Researcher: The nanobody covers a helical stretch near the C-terminus of its target, along with neighbouring loops. That target is an Acinetobacter protein containing a type VI secretion immunity domain, Tdi1.

Target sequence: MAVFWLINPVDYEDILELCLKDTDFTQHDDFYVIARTAFGKLLVTSKETDSNLTIDIINMRIFPSINENRNFSEEDHMSSFLSTILIKGKKESIDAYDQNGKLLFDRCLTNLGELTEDQIYAFEPPAVLGGPQIIENMKKVDLFQYIPFVAQLDKFQVMLDISKEVDRLSIKPKS

Starting nanobody: QVQLQESGGGLVQPGGSLRLSCAASGTTVSEAALGWYRQAPGKERELVASIARGDYTYYAESVEGRFTISRDNVKNTLYLQMNSLKPEDTAMYYCRDHRSNSWGQGTQVTVSS

The predicted pose of the binder on its target:
């Protein structure tokens, strides 16, 4: 069973708009969703730059990797992004955690069975509404109903762009 | 700046019905993520039902099938239709706008013989 799905970006345009509407990313029309995980994490890339976003709908967080370099073709950039996810792509990087820090995917698969193309594993009630993040609250849900609902309940927190922090820390101190 | 005013509470017999209203200003109910919560004496406030743009809804298990959340976009008002009421539904009922975390002052619902 797949732990993520390549998707048609057109089907996710409304979802992406809802996720980004209170962020600085709304001023860029060049982002689009290329994939989603079993837990509804959205993998977002740029048509114009080497920039990516990862959107976590469980915890309402966006993890940016912004690079305004335009030396790669869109296809090369997408292939590199997907390859990075697949190489790092032990289940831990695309899995989810319960409130005790334990991985969820294999337990969800065992308890709930396989997902269809339009299903994700999700907490009910959603964590943003106060639901405990425990395996007993995981359900198979229609992502096109669940994600638009959850995305409207709070603002997404834009996290520190670690790619820029790594580059900054790699610069030798001036003497 | 978001203001919410609940009404429609009252005393009703078990099995009866009530319709709660929440008049809103400073937000547009057709675009907002809104919810009904309740708090019984000595208990924590709990989610009853929620609705968001596109008519996406959520209901607590204890009320599913008996309560219906809805809205009137012309009157800018949120509703909770409560049917088949039980004594355990007795509580102060509150309207909430999730994004602004704004609450109304509440309306009392009492279900008693």
């Amino acid at each position: 069973m797949a732990v993520f799905w390549l998707i048609n970006p057109v089907d996710y345009e409304d979802i992406l708009e809802l996720c980004l509407k209170d962020t600085d990313f709304t001023q860029h029309d060049d982002f689009y969703v290329i994939a989603r995980t079993a837990f509804g994490k959205l993998l977002v890339t740029s048509k114009e730059t080497d920039s990516n976003l990862t959107i976590d709908i469980i915890n309402m967080r966006i993890f940016p990797s912004i690079n305004e370099n335009r030396n790669f073709s869109e296809e090369d950039h997408m292939s590199s992004f997907l390859s990075t996810i697949l190489i790092k792509g032990k289940k831990e990087s695309i899995d989810a955690y319960d409130q005790n820090g334990k991985l969820l995917f294999d337990r969800c698969l065992t308890n709930l069975g396989e997902l269809t193309e339009d299903q994700i594993y999700a907490f009910e009630p959603p964590a943003v509404l106060g639901g405990p993040q425990i395996i007993e609250n995981m359900k198979k849900v229609d992502l096109f109903q669940y994600i638009p609902f959850v995305a409207q309940l709070d603002k997404f927190q834009v996290m520190l762009d670690i790619s820029k922090e790594v580059d900054r820390l790699s610069i030798k101190p001036k003497s | 700046q978001v203001q919410l005013q609940e009404s429609g509470g009252g005393l009703v017999q078990p099995g009866g019905s009530l319709r709660l209203s929440c008049a809103a200003s400073g937000t547009t109910v057709s675009e907002a993520a809104l919810g009904w919560y309740r708090q019984a004496p000595g208990k924590e406030r709990e989610l009853v039902a929620s609705i968001a743009r596109g008519d996406y809804t959520y209901y607590a298990e204890s009320v599913e099938g008996r309560f219906t959340i809805s809205r009137d976009n012309v009157k800018n008002t949120l509703y909770l239709q409560m049917n088949s009421l039980k004594p355990e539904d007795t509580a102060m009922y509150y309207c909430r706008d999730h994004r602004s975390n704004s609450w109304g002052q509440g309306t009392q619902v009492t279900v008693s013989s």

How do the two meet?

Modeller: Every structure and binding effect here is predicted by computation, and none is an experimental measurement. Numbering is sequential along each chain, without an antibody scheme. The binder's Ala33, in CDR1, and its CDR2 lie against the target helix around Phe149 and Gln152. In CDR3, His98 touches target Leu153 and Arg99 forms a salt bridge with target Asp22. Framework Leu47 rests on target Leu129.

Researcher: What does the binder mutant p.Arg53Asn/p.Gly54Tyr do?

Modeller: It gives a large predicted loss. In CDR2, the Arg53 backbone hydrogen-bonds to target Gln152, while Gly54 has no stable contact. The mutant has no reliable binding position, so the cause is unclear. The starting sequence remains the working design.

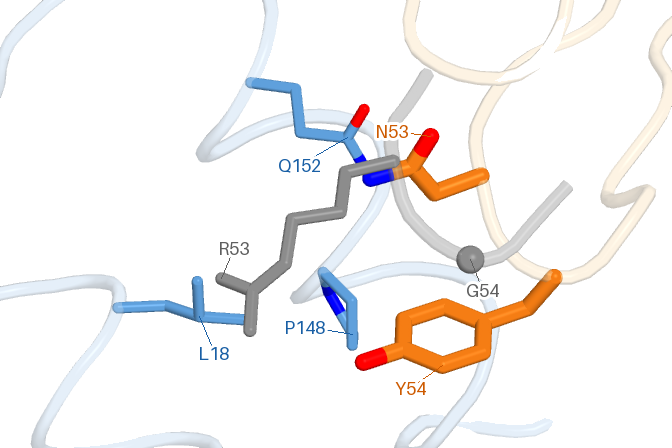
The p.Arg53Asn/p.Gly54Tyr mutations near target Leu18, Pro148 and Gln152, with old side chains gray, new ones orange and target residues blue. In every panel, a dashed line is a polar contact in that particular model; the text counts only contacts that most of the models share.

Researcher: And p.Gly54Tyr/p.Tyr58Val/p.Tyr59Phe, all in CDR2?

Modeller: This is predicted to boost binding and becomes the working design. Val58 keeps the old tyrosine's contacts with target Pro125 and Phe149 and adds Glu124. Phe59 grazes Pro125, and Tyr54 has no stable contact. The binder shifts: its Tyr56 leaves target Pro148 and hydrogen-bonds to Glu124, while its His98 reaches Leu129. The smaller valine may permit this reseating, though no mutation is isolated.

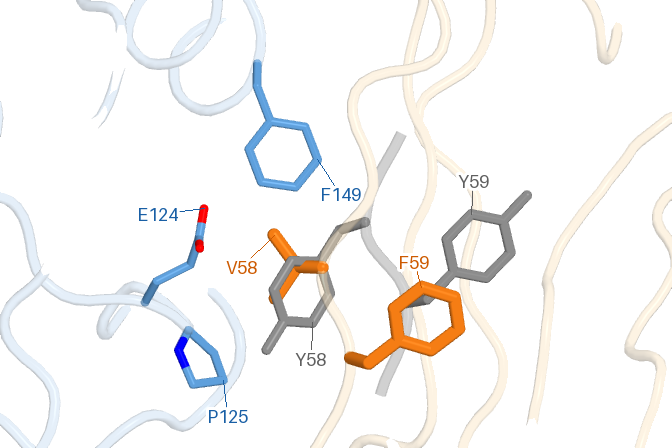
The p.Tyr58Val/p.Tyr59Phe mutations beside target Glu124, Pro125 and Phe149.

Researcher: How about p.Glu31Leu/p.Arg53Asn?

Modeller: The predicted loss is large. Position 31, in CDR1, has no lasting contact as either residue. Asn53 keeps the backbone bond to target Gln152, and binder Tyr54 gains contact with Pro148. These contacts do not explain the result.

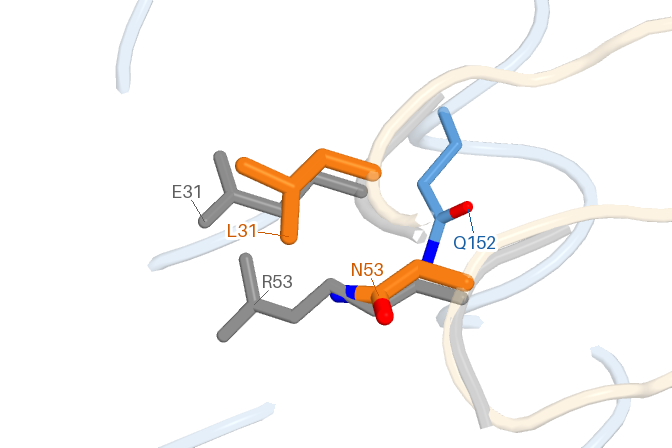
The p.Glu31Leu/p.Arg53Asn mutations near target Gln152.

Researcher: What about p.Ser30Arg/p.Glu31Leu/p.Arg53Asn?

Modeller: It is predicted to diminish binding relative to the working design, though less severely. Arg30, like the serine, stays clear of the target. Leu31 brushes target Gln152, and Asn53 packs against that residue while keeping its backbone bond. Binder Arg99 loses contact with Asp154. Arg30 seems to soften the loss, for no evident reason.

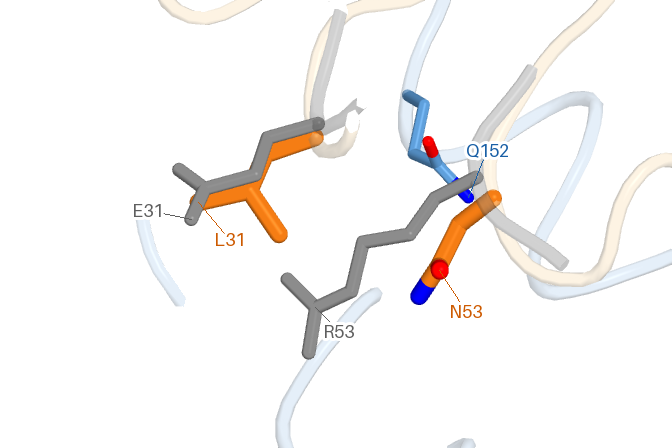
The p.Glu31Leu/p.Arg53Asn portion of the mutant beside target Gln152.

Researcher: What happens with p.Tyr56Ile/p.Arg99Glu?

Modeller: A large predicted loss, with no dependable placement. Tyr56 hydrogen-bonds to target Glu124 and lies against Gln145, Tyr146 and Phe149; isoleucine has neither its hydroxyl nor its flat ring. Glu99 would put a negative charge where arginine pairs with target Asp22. Either could be responsible.

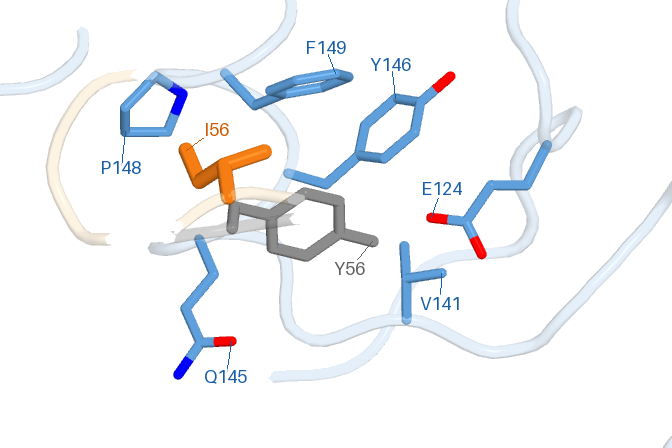
The p.Tyr56Ile mutation, overlaid on the working design's pose, among target Glu124, Gln145, Tyr146 and Phe149.

Researcher: And p.Ser50Phe/p.Ala52Ser/p.Arg99Gln?

Modeller: This is predicted to diminish binding sharply, and the complex cannot be modelled with confidence. In CDR2, Ser50 sits against target Leu129, and Ala52 against Phe149 and Gln152. Phenylalanine may crowd the first site and serine may be too polar for the second. Neutral glutamine also cannot form the Asp22 salt bridge.

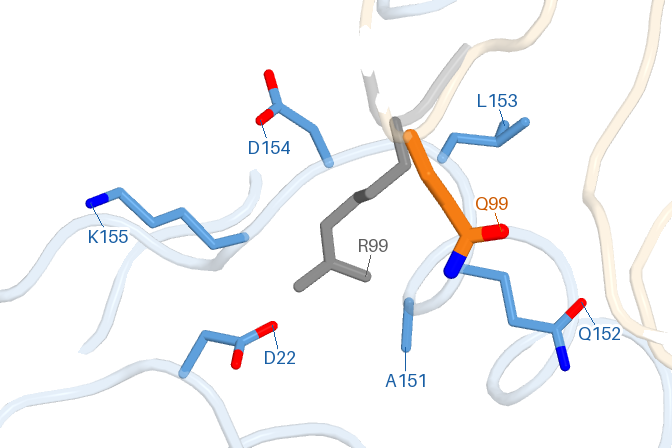
The p.Arg99Gln mutation, overlaid on the working design's pose, near target Asp22, Leu153 and Asp154.

Researcher: Where does p.Arg53Asn/p.Asp55Gly lead?

Modeller: To a predicted loss. Position 53 trades its backbone bond with target Gln152 for a hydrogen bond to the Gln145 backbone. Neither residue at CDR2 position 55 makes steady contact. Binder Tyr54 gains packing on Gln145 and Phe149, but this may not compensate for releasing Gln152.

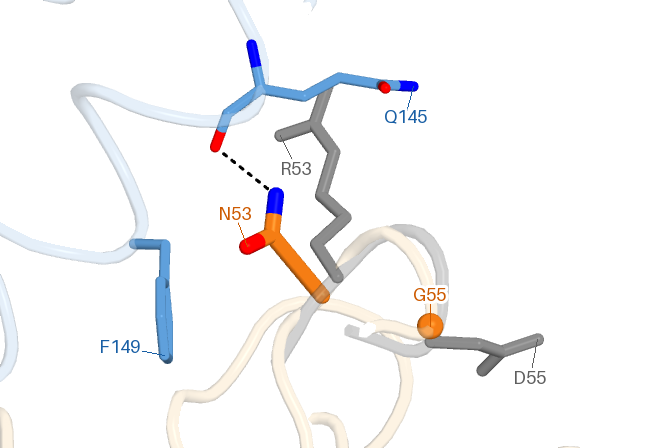
The p.Arg53Asn/p.Asp55Gly mutations near target Gln145 and Phe149, with the old binder overlaid on the new pose.

Researcher: What of p.Tyr56Gln/p.Arg99Phe?

Modeller: The mutant shows a large predicted loss and finds no convincing pose. Glutamine can hydrogen-bond but lacks the ring that Tyr56 lays against target Tyr146 and Phe149. Phenylalanine offers no charge to target Asp22. Their separate effects are unknown.

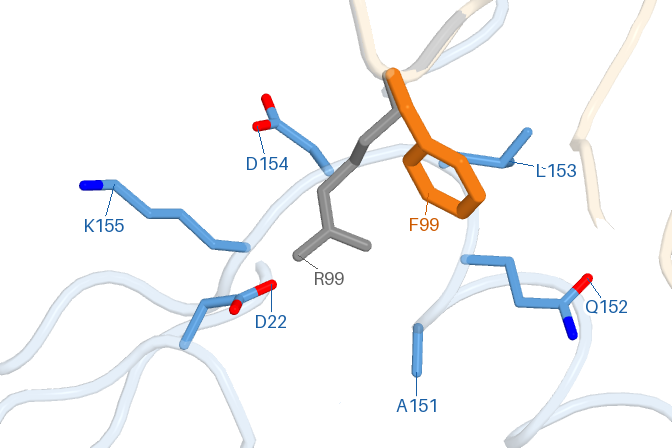
The p.Arg99Phe mutation, overlaid on the working design's pose, near target Asp22, Leu153 and Asp154.

Researcher: How does p.Ala32Ser/p.Arg53Asn fare?

Modeller: It brings a predicted gain and becomes the working design. Asn53 keeps the backbone bond to target Gln152 and adds a second hydrogen bond and packing there, as suits two amide side chains. Binder Tyr54 settles against Gln145 and Pro148, bonding to the Gln145 backbone, although binder Ala33 loses Leu153 and Arg99 loses Asp154. Position 32, in CDR1, has no steady contact before or after. Since Asn53 also appears in losing mutants, I infer that its value depends on its neighbours, with Ser32 perhaps helping indirectly.

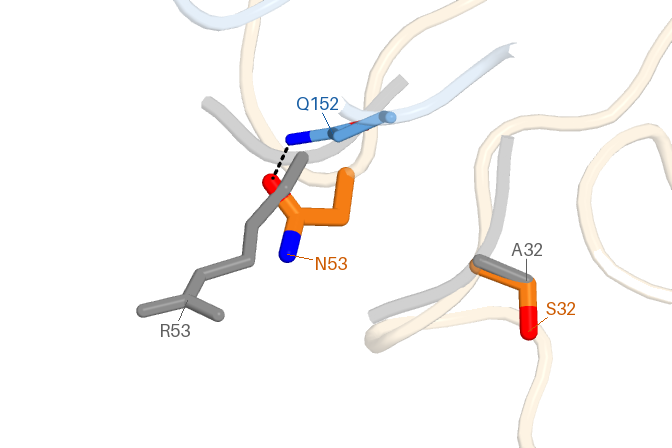
The p.Ala32Ser/p.Arg53Asn mutations beside target Gln152.

Researcher: What does p.Ser30Arg/p.Glu31Leu do on this background?

Modeller: It is predicted to diminish binding greatly. Neither position holds the target before or after, yet binder Asn53 loses its backbone bond to Gln152 and Tyr54 lets go of Gln145. All the Leu31 mutants lose, suggesting that a hydrophobic residue here may unsettle the loops, though it never appears alone.

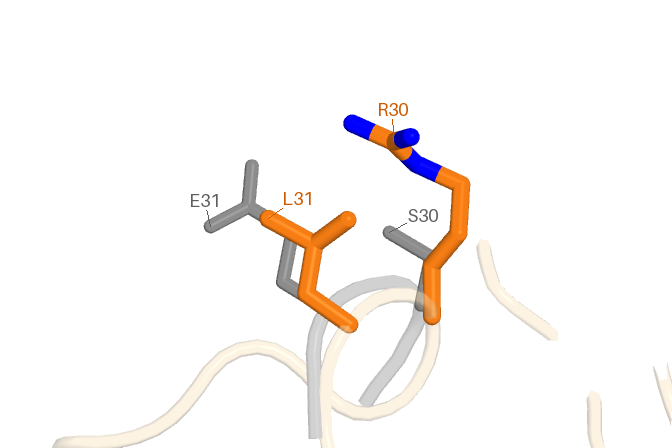
The p.Ser30Arg/p.Glu31Leu mutations, with no target residue close enough to draw.

Researcher: And p.Ala33Val/p.Val58Tyr?

Modeller: That is a predicted loss. The binder adopts a different pose, with position 33 leaving target Gln152 for Val128 and Asp154. Tyr58 touches only Pro125, where valine also reaches Glu124 and Phe149. The added bulk at either site may push the binder off the helix.

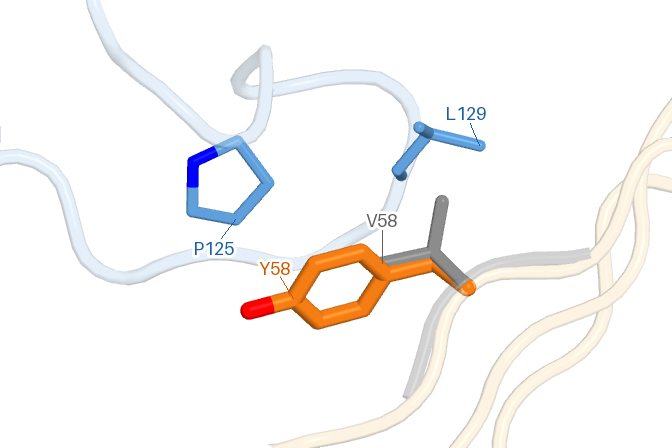
The p.Val58Tyr mutation near target Pro125 and Leu129, with the old binder overlaid on the new pose.

Researcher: What comes of p.Ala33Pro/p.Ser50Thr/p.Tyr56Ile?

Modeller: A large predicted loss, without a trustworthy complex. Proline would constrain the backbone where Ala33 meets target Gln152. Threonine adds a branch where Ser50 now meets Phe149, and isoleucine removes the Tyr56 ring and its bond to Glu124. Any of these could contribute.

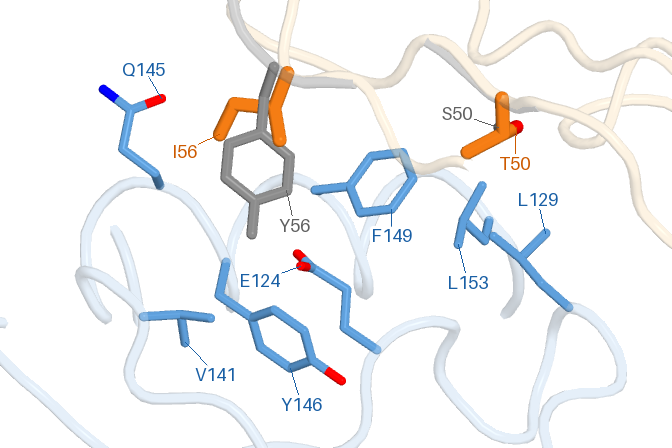
The p.Ser50Thr/p.Tyr56Ile mutations, overlaid on the working design's pose, near target Glu124, Leu129, Tyr146 and Phe149.

Researcher: How about p.Ser30Arg/p.Asp55Gly?

Modeller: The pair is predicted to boost binding and is carried into the working design. Asp55 only skims target Gln145, and neither new residue makes steady contact. Elsewhere, binder Ala33 gains packing on Phe149 and Leu153 and a backbone-to-backbone hydrogen bond with Gln152, while Val58 loses Pro125. Glycine's flexibility might let the loops sit closer, but both mutations also occur in losing mutants, so context seems to matter.

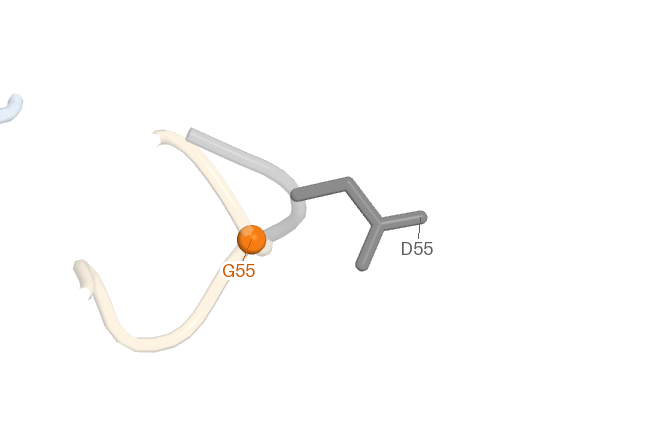
The p.Asp55Gly mutation, with no target residue close enough to draw.

Researcher: And p.Ala33Val/p.Gly55Asp/p.Phe59Tyr?

Modeller: Here the predicted loss is large. Val33 still touches target Phe149 and Gln152 but lacks alanine's backbone bonds and its Leu153 contact. Binder Asn53 also loses its packing and backbone bond with Gln152. Position 55 stays out of contact, and 59 still grazes Pro125. Valine's branching plausibly holds the backbone away from the helix, although the two reversions may contribute.

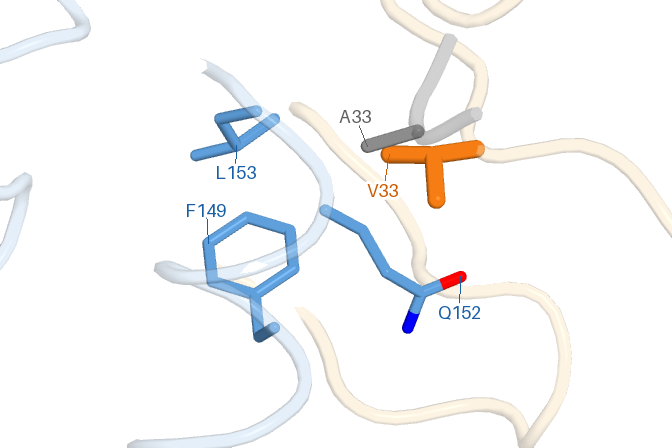
The p.Ala33Val mutation beside target Phe149, Gln152 and Leu153.

Researcher: What does p.Ser32Gln/p.Asn53Tyr/p.Tyr56Asn do?

Modeller: It is predicted to diminish binding steeply, leaving the pose uncertain. Ser32 lightly touches target Gln152 and Asn53 bonds to it twice, so larger residues may disrupt that fit. Asparagine at 56 is probably too short to cover tyrosine's span from target Glu124 to Phe149.

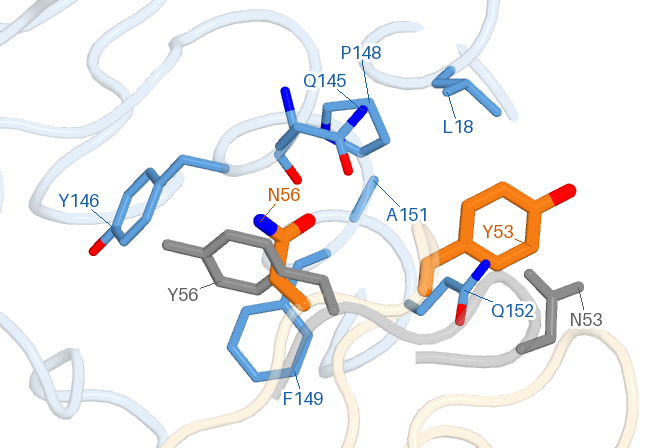
The p.Asn53Tyr/p.Tyr56Asn mutations, overlaid on the working design's pose, near target Gln145, Tyr146, Phe149 and Gln152.

Researcher: And p.Ala33Leu/p.Ala52Tyr?

Modeller: A large predicted loss follows, with no well-defined binding position. Both alanines lie against target Phe149, and Ala33 also bonds through its backbone to Gln152. Such close approaches probably leave little room for leucine or tyrosine.

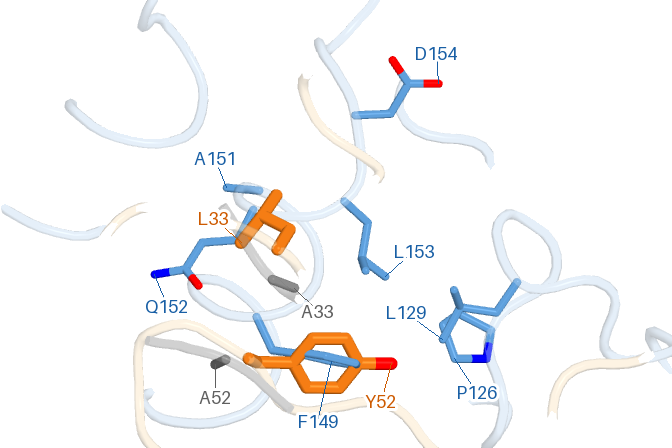
The p.Ala33Leu/p.Ala52Tyr mutations, overlaid on the working design's pose, near target Phe149, Gln152 and Leu153.

Researcher: What about p.Ile51Val/p.Tyr54Glu?

Modeller: This CDR2 pair is predicted to diminish binding substantially. Position 51 brushes target Phe149 either way. Tyr54 packs along Gln145, Pro148, Phe149 and Gln152 and bonds to the helix backbone, whereas glutamate makes only a hydrogen bond to Gln152. Binder Ala33 loses its backbone bonds too, and new Leu129 contacts from Ser50 and Val58 apparently cannot compensate. Losing the ring is the likelier cause.

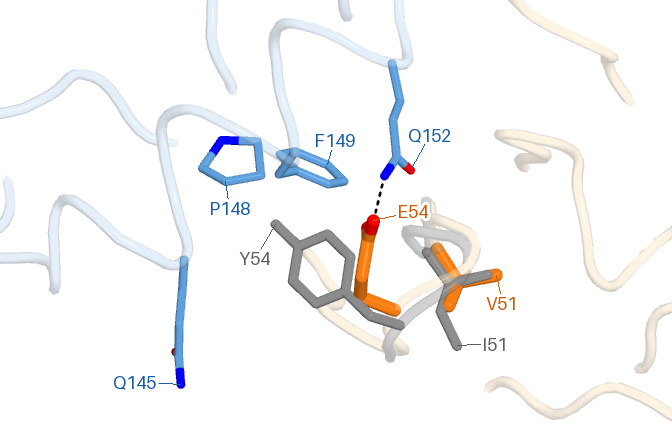
The p.Ile51Val/p.Tyr54Glu mutations beside target Gln145, Pro148, Phe149 and Gln152.

Researcher: Which design is best overall?

Modeller: The working design carrying p.Ser30Arg/p.Ala32Ser/p.Arg53Asn/p.Gly54Tyr/p.Asp55Gly/p.Tyr58Val/p.Tyr59Phe, which shows a large predicted gain over the start and a confidently modelled interface.

Final nanobody: QVQLQESGGGLVQPGGSLRLSCAASGTTVRESALGWYRQAPGKERELVASIANYGYTVFAESVEGRFTISRDNVKNTLYLQMNSLKPEDTAMYYCRDHRSNSWGQGTQVTVSS

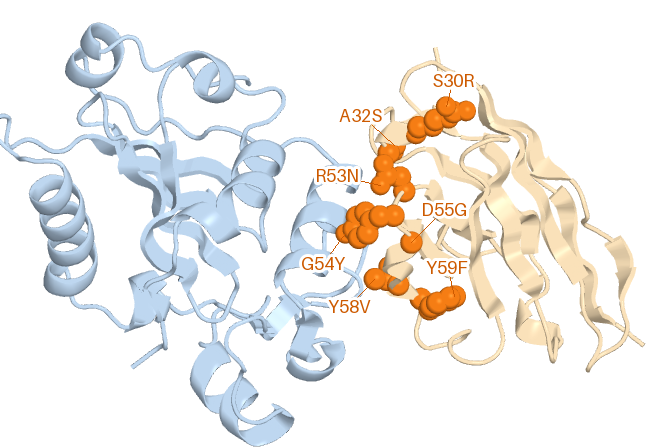
The final complex, with the target pale blue, the binder pale orange and side chains that differ from the start as orange spheres.

Researcher: So what does this target want from a binder?

Modeller: The predictions favor a close fit around target Phe149 and Gln152. On the binder, that means small residues at 33, 50 and 52, asparagine at 53 in the company of Ser32, and compact valine at 58. Tyrosines at 54 and 56 supply broad packing on the helix plus hydrogen bonds, with Tyr56 reaching target Glu124. Binder Leu47 and His98 cover target Leu129, and positively charged Arg99 pairs with Asp22 despite nearby Lys21.

They disfavor extra bulk at binder positions 33, 50 and 52, removal of either tyrosine ring, loss of the charge at 99, and leucine at 31. Because the mutations come in groups, these preferences are inferences, and even residues that sit off the target are best judged together with their neighbours.